Editing a nanobody against a bacterial peptidyl-prolyl cis-trans isomerase

The target is a bacterial peptidyl-prolyl cis-trans isomerase: MKILYRHLAPLFFASFSLAAQAEGGSTQTKVKLTTNHGDIVIALNADKAPETVKNFIQYVESGFYDGTIFHRVIENFMIQGGGFDESFKQKKTEAPIQNEADNGLSNKKGTVAMARTGDPHSATAQFFINTKDNDFLNYRGKTMQDWGYAVFGEVIEGMDVVDAIRKVKTTMRGGHQDVPADAVVIEKAIVFE

The starting nanobody, numbered sequentially like the target, is: QWQLVESGGGLVQAGGSLRLSCTASGRDISILTMGWYRQTAGNEREWVAYIDHKGNTNYADSVKGRFTISRDNAKNTVYLQMNSLKPEDTAVYYCAASLDSWYFENESKGIESWGQGTPVTVSS

The predicted pose of the binder on its target:
Amino acid sequence: MKILYRHLAPLFFASFSLAAQAEGGSTQTKVKLTTNHGDIVIALNADKAPETVKNFIQYVESGFYDGTIFHRVIENFMIQGGGFDESFKQKKTEAPIQNEADNGLSNKKGTVAMARTGDPHSATAQFFINTKDNDFLNYRGKTMQDWGYAVFGEVIEGMDVVDAIRKVKTTMRGGHQDVPADAVVIEKAIVFE
Amino acid sequence: QWQLVESGGGLVQAGGSLRLSCTASGRDISILTMGWYRQTAGNEREWVAYIDHKGNTNYADSVKGRFTISRDNAKNTVYLQMNSLKPEDTAVYYCAASLDSWYFENESKGIESWGQGTPVTVSS
């Protein structure tokens, strides 16, 4: 006895290929800072700040930032870290890098930039996270007063952690102002994609 | 363009007073540490006083009790009131600005912004 439904089915096969993610070359390198206040994830802008990003990754991968603190916190300005350990000892750094502040990125809330001395080309390891739009930090020209501060990334997760850190009680310590009274510690920094 | 401009310098007799002003243009000073250095011929600039963004003040030992630093953020201006002036206070006085007050006492090459200076002469 023949079953007719086996002989009448039209053969339209729609093949759906699961496309491989082709975004590997566009995937932005990220750094996760695990802090005692929570995690902060920074997306790095290697296209706009190639030498700054390379330098930052080298410090992260060497474990340099592990056990460092946010040692300077100003609620309506920025939080700064990556240079001092929990004993408030400044860590030895590698050679300074050229300032890439002329890259067209602005010091907006949530962006990450390199700290430095008055010499525009003195940045090494210390970085800060802008807690306000700080347009006065932007590049305006190639003079000591106008060079500005090089943005190289932005916070994409954990801005609530940054907002908690910026509000901590601060005191003077070791001649430095605006030091968190209870240490804000970067327990671990890792690179990922 | 960002600038610091000093005024109020001049000639004064010992025991007299002067008030220096430093007005910034092109940038809001409210989050900066502002301060004063002075320089005599043939010497490095020496720190005199600073006032941080919270209004905390600090002074070099040589001027404590005689000089007062203050700020008026609404006018974008910092003042140095100099009382009981002595001949050894004769110098060019420079306004200075930094994002970090630590540089004033410890490493003046970390200061990122300087005025052009205002001369003060204290005659005996």

All structures and changes in binding described here come from computation, and none has been measured.

1. What does L99I, in the nanobody's CDR3, do to the starting design? Predicted affinity falls, so leucine stays. L99 lies against target F77, F136, L137 and Y149, and its backbone hydrogen bonds to target R72. Isoleucine keeps that bond but loses F136 and L137. Both side chains are hydrophobic and equal in size, so the position of the branch probably matters.

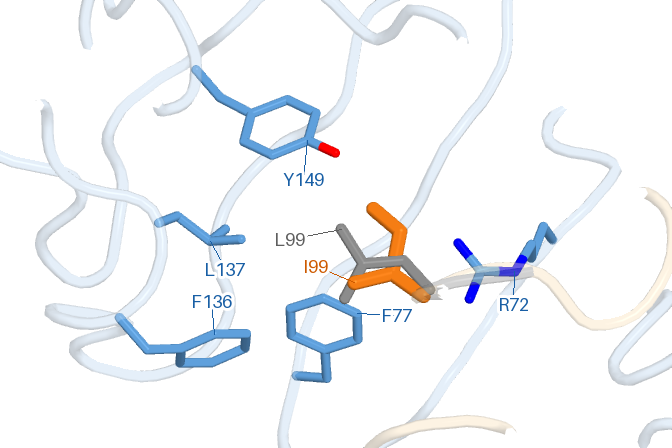
L99I is shown with target R72, F77, F136, L137 and Y149, with the old side chain gray, the new one orange and target residues blue. In every panel, a dashed line is a polar contact in that particular model; only those that persist from model to model count as bonds in the text.

2. What happens with R27K/L99D, in CDR1 and CDR3? This candidate is far less likely to bind, by the model, and is dropped. In the starting design, binder R27 rests on target F136 and binder L99 sits in the hydrophobic patch that includes it. The edited nanobody cannot be placed reliably, so its contacts are unknown. Burying aspartate's charge in that patch is a plausible cost, though the two edits are not separated.

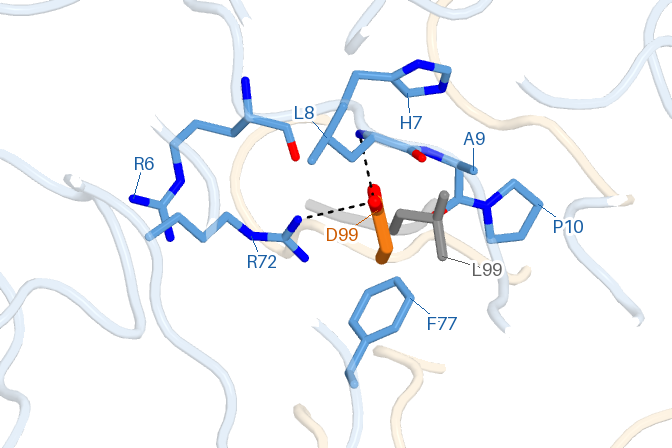
L99D is shown with target residues including R72 and F77.

3. How does N56R/E112N, in CDR2 and CDR3, fare? It outperforms the starting design in silico and becomes the best design so far. Binder N56 only grazes target Q177, whereas arginine lies against it and forms a salt bridge with target D178. Binder position 112 trades a hydrogen bond to target Y149 for close contact with target G118 and M144, hydrogen bonds to their backbones, and a bond from its own backbone to target Q145. These gains apparently outweigh the losses: binder H53 stops packing against D178, and binder K54 gives up its bonds to target T170 and D178.

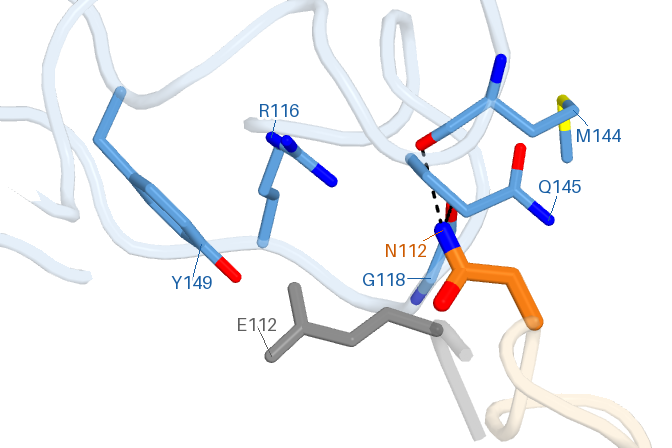
E112N is shown with target R116, G118, M144, Q145 and Y149.

4. What comes of the hydrophobic edits R56L/L99F/N112F? The modelled interface deteriorates sharply, and none is kept. Binder F99 touches the same target residues as leucine, but L56 loses the salt bridge to target D178, and F112 only brushes the target residues that asparagine bonded to. Binder H53, K54 and W102 regain some contacts without making up the difference. The lost polar bonds are a likely cause, although a poor fit of F99 cannot be excluded.

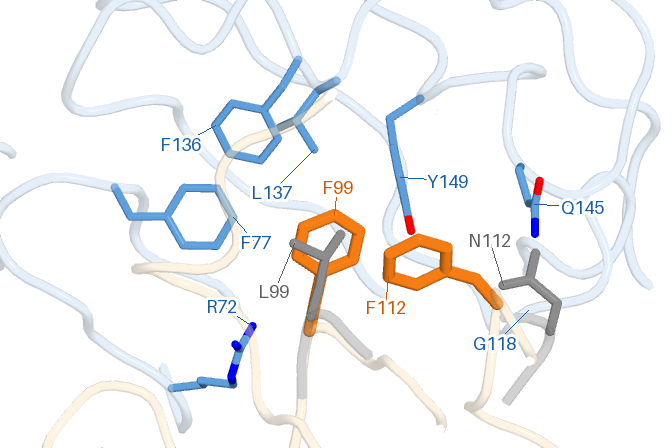
L99F and N112F are shown with target R72, F77, G118, F136, L137, Q145 and Y149.

5. Does S108P, in CDR3, make a difference? Predicted affinity rises, and the proline is carried forward. Neither serine nor proline makes a lasting contact with the target, so the contacts do not explain the gain. Proline restricts the backbone and may help hold the loop in a suitable shape.

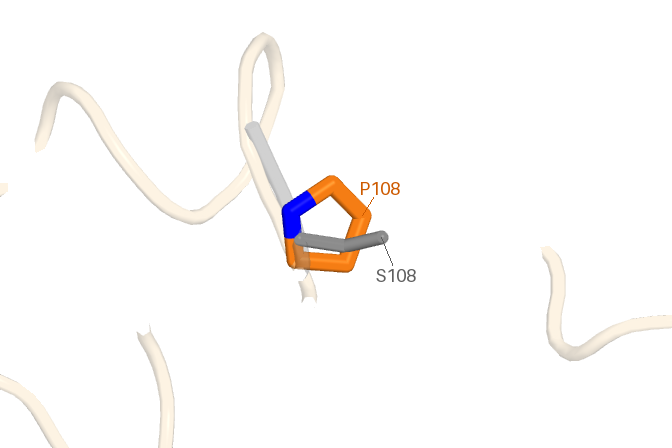
S108P is shown with no target residue near enough to draw.

6. What about Y103W/N112D, both in CDR3? The pair underperforms the best design so far in silico and is set aside. Binder W103 rests on target T117, as tyrosine does. Binder D112 still touches target G118 and M144, but its hydrogen bonds are gone. Aspartate lacks the amide group that lets asparagine donate to backbone carbonyls, which may account for the decline.

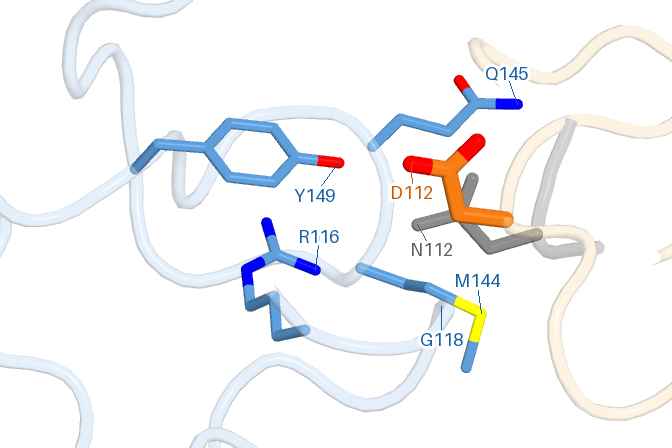
N112D is shown with target R116, G118, M144, Q145 and Y149.

7. How does the design respond to I31G in CDR1? Predicted affinity falls steeply, and the edit is discarded. Binder I31 sits against target F77 and F136, while glycine makes no stable contact. Binder L99 picks up target L137, but binder N112 loses its backbone bond to target Q145. The two aromatic rings seem to need a hydrophobic side chain here to cover them.

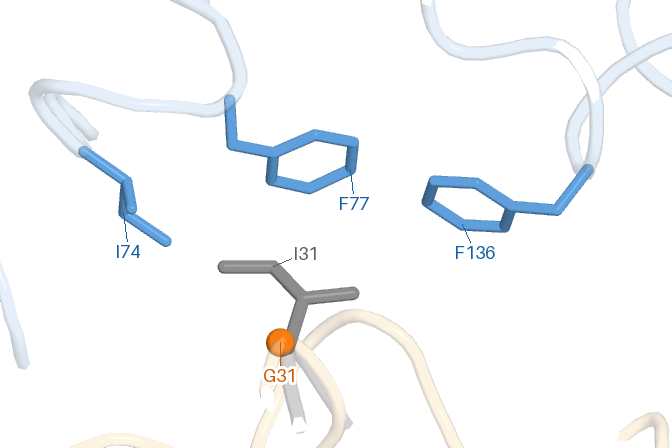
I31G is shown with target I74, F77 and F136.

8. Where does Y50S/Y103N, in CDR2 and CDR3, lead? By the model, binding becomes much less likely, so both tyrosines stay. Binder Y50 only skims target Q177, and binder Y103 lies against target T117. Neither smaller replacement keeps a steady contact. Losing the cover over T117 may matter, and the rings may also support the nanobody's own loops, but the cost cannot be assigned to either edit alone.

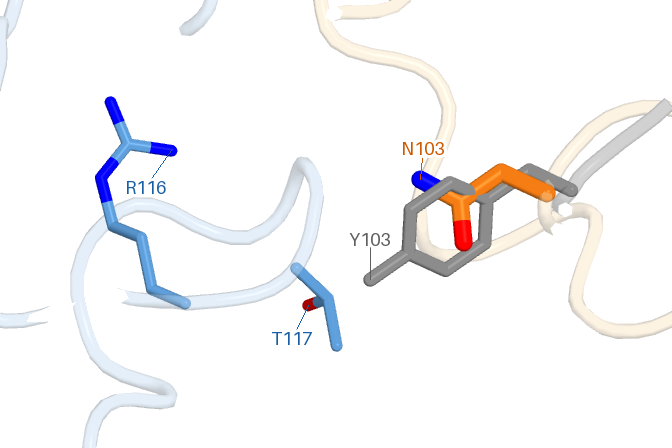
Y103N is shown with target R116 and T117.

9. What is the effect of I31V/D52R, in CDR1 and CDR2? The candidate underperforms by a wide margin in silico and is not kept. Beforehand, binder I31 touches target F77 and F136, and binder D52 just reaches target Q177. Afterwards, the model finds no dependable arrangement of the complex. Valine shortens a hydrophobic side chain, while arginine adds bulk and reverses a charge, and either could contribute.

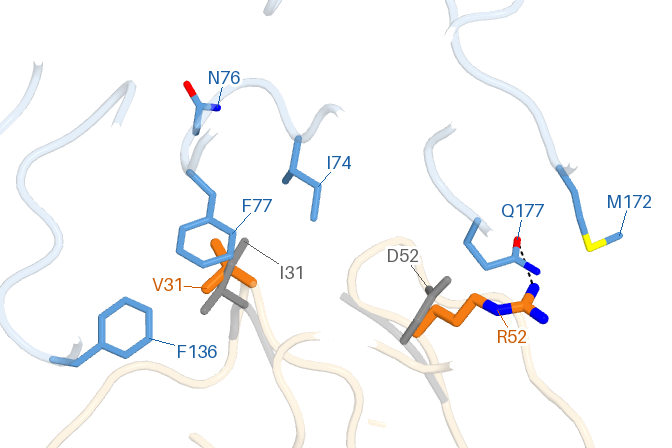
I31V and D52R are shown with target I74, N76, F77, F136, M172 and Q177.

10. And I31T by itself? The modelled interface deteriorates greatly, so isoleucine remains. Threonine holds on to target F77 but loses target F136. As with glycine, binder L99 gains target L137 and binder N112 loses its bond to target Q145. Threonine is branched like isoleucine, but it is shorter and carries a hydroxyl, which probably suits this aromatic surface poorly.

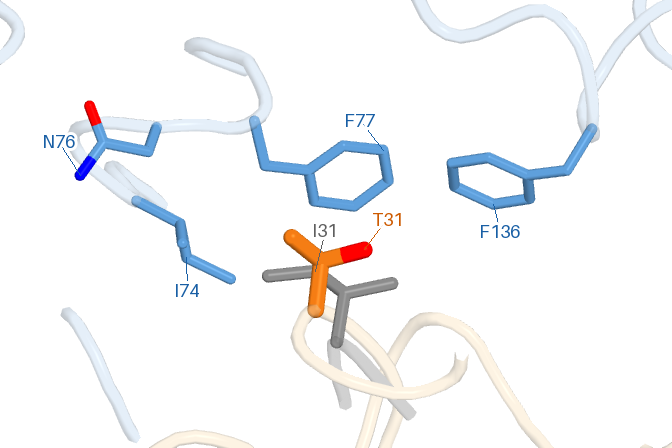
I31T is shown with target I74, N76, F77 and F136.

11. What follows from W102S in CDR3? There is a large fall in predicted affinity, and tryptophan is retained. Its broad ring spans target G175 and H176, whereas serine touches only H176. The salt bridge between binder D100 and target R72 also disappears, suggesting that tryptophan both covers the target loop and helps position its own neighbours.

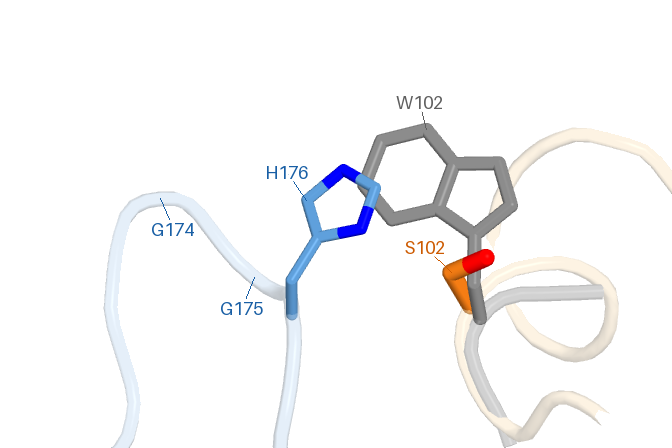
W102S is shown with target G174, G175 and H176.

12. How does R56L/E107D, in CDR2 and CDR3, compare with the best design so far? It is less likely to bind, by the model, and both edits are left behind. Binder L56 loses the salt bridge to target D178 and hardly reaches target Q177, while binder D107 loses glutamate's faint touch on target T117. Binder K54 takes over the bridge and binder Y50 bonds to Q177, but binder N112 loses several contacts. Both candidates containing R56L fare worse, which points toward arginine here, although neither isolates the edit.

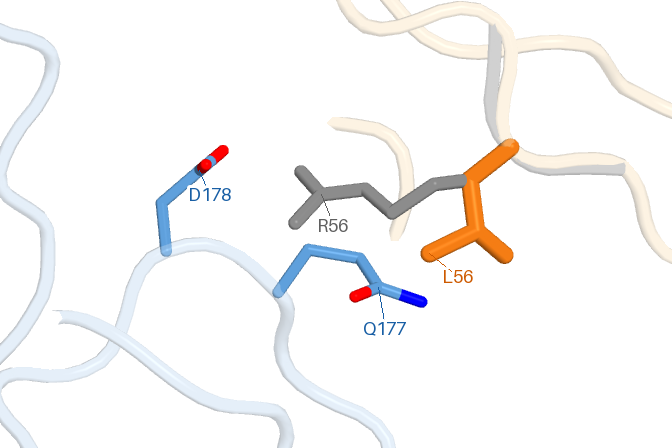
R56L is shown with target Q177 and D178.

13. What does I31L/L32Y/G110A, across CDR1 and CDR3, bring? The modelled interface improves, making this the best design so far. Binder L31 keeps the contacts with target F77 and F136, and binder Y32 adds one with F136 where leucine had no steady partner. Binder A110 preserves the backbone-to-backbone hydrogen bond with target G118 and now rests on target T117. Binder R27 also gains a salt bridge to target D146. Adding packing while preserving existing contacts probably explains the gain, but no single edit can be credited.

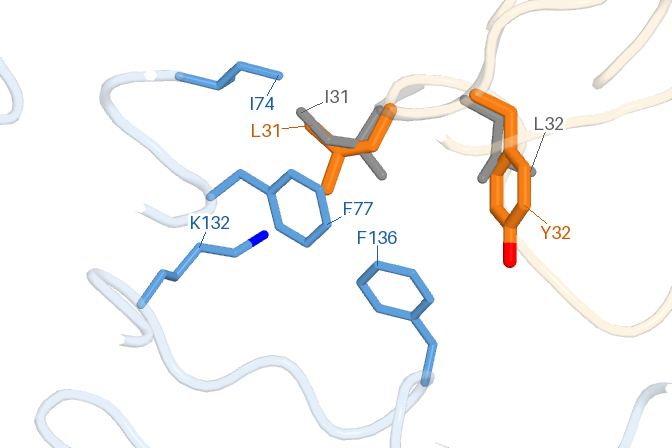
I31L and L32Y are shown with target I74, F77, K132 and F136.

14. Does H53Y, in CDR2, shift the balance? Predicted affinity is about the same, and histidine stays. Both rings lie against target I74 and D178 and hydrogen bond to D178. Either aromatic side chain, with its polar group, appears able to do this job.

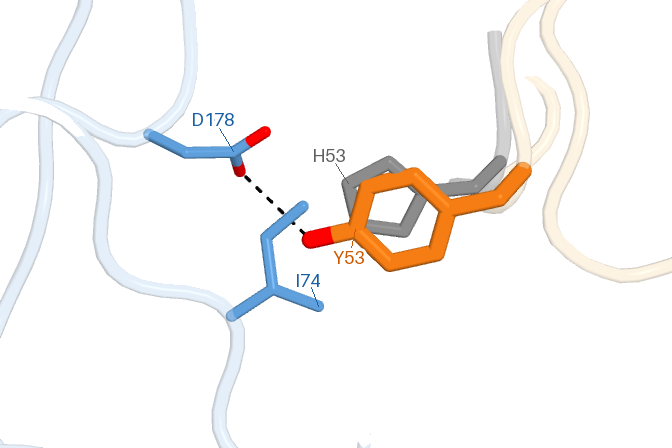
H53Y is shown with target I74 and D178.

15. What happens with D52I, also in CDR2? The candidate underperforms in silico, so aspartate is kept. Isoleucine lies against target Q177, which aspartate only grazes. Binder Y50 gains a bond to Q177, and binder K54 bonds to target T170 and D178. However, binder R56 loses both its packing on Q177 and its salt bridge to D178. Displacing the arginine may cost more than the new contacts return.

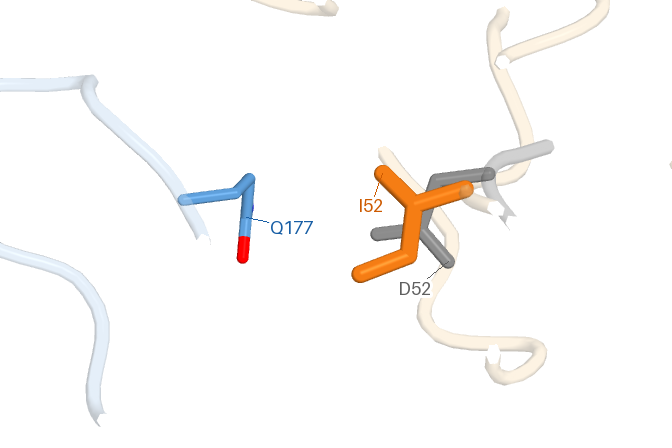
D52I is shown with target Q177.

The best design overall carries I31L/L32Y/N56R/S108P/G110A/E112N. It far outperforms the starting design in silico, and its interface is predicted with confidence.

Its sequence is: QWQLVESGGGLVQAGGSLRLSCTASGRDISLYTMGWYRQTAGNEREWVAYIDHKGRTNYADSVKGRFTISRDNAKNTVYLQMNSLKPEDTAVYYCAASLDSWYFENEPKAINSWGQGTPVTVSS

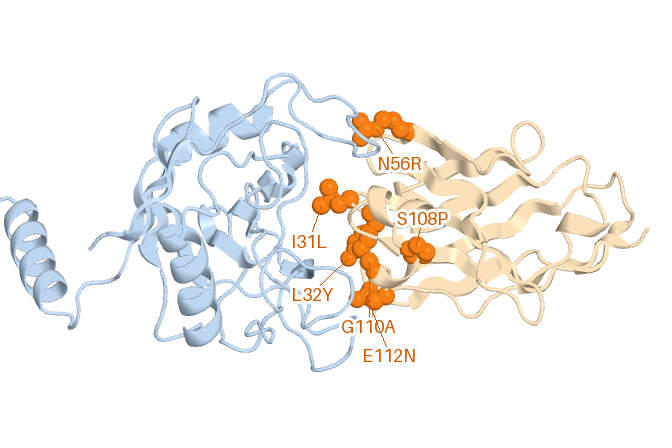
The final complex is shown with the target pale blue, the binder pale orange and the side chains that differ from the start as orange spheres.

The predictions favor a binder that covers the aromatic patch around target F77 and F136. Leucine suits binder position 99, and position 31 takes leucine or isoleucine, with Y32 adding cover in the best design. Large rings are favored at binder W102, over target G175 and H176, and less certainly at Y103, which joins A110 against target T117. Proline at binder position 108 helps without a steady contact.

Around this core, the predictions favor well-matched polar groups. Binder R56 pairs with target D178, D100 with target R72, and R27 with target D146. Histidine or tyrosine at binder position 53 bonds to D178, and the amide of binder N112 meets the target backbone at G118 and M144. They disfavor glycine or threonine at binder position 31, isoleucine at 52 or 99, and serine at 102. The combined edits also suggest avoiding a negative charge at 99 and any replacement that removes the polar bonds of R56 or N112.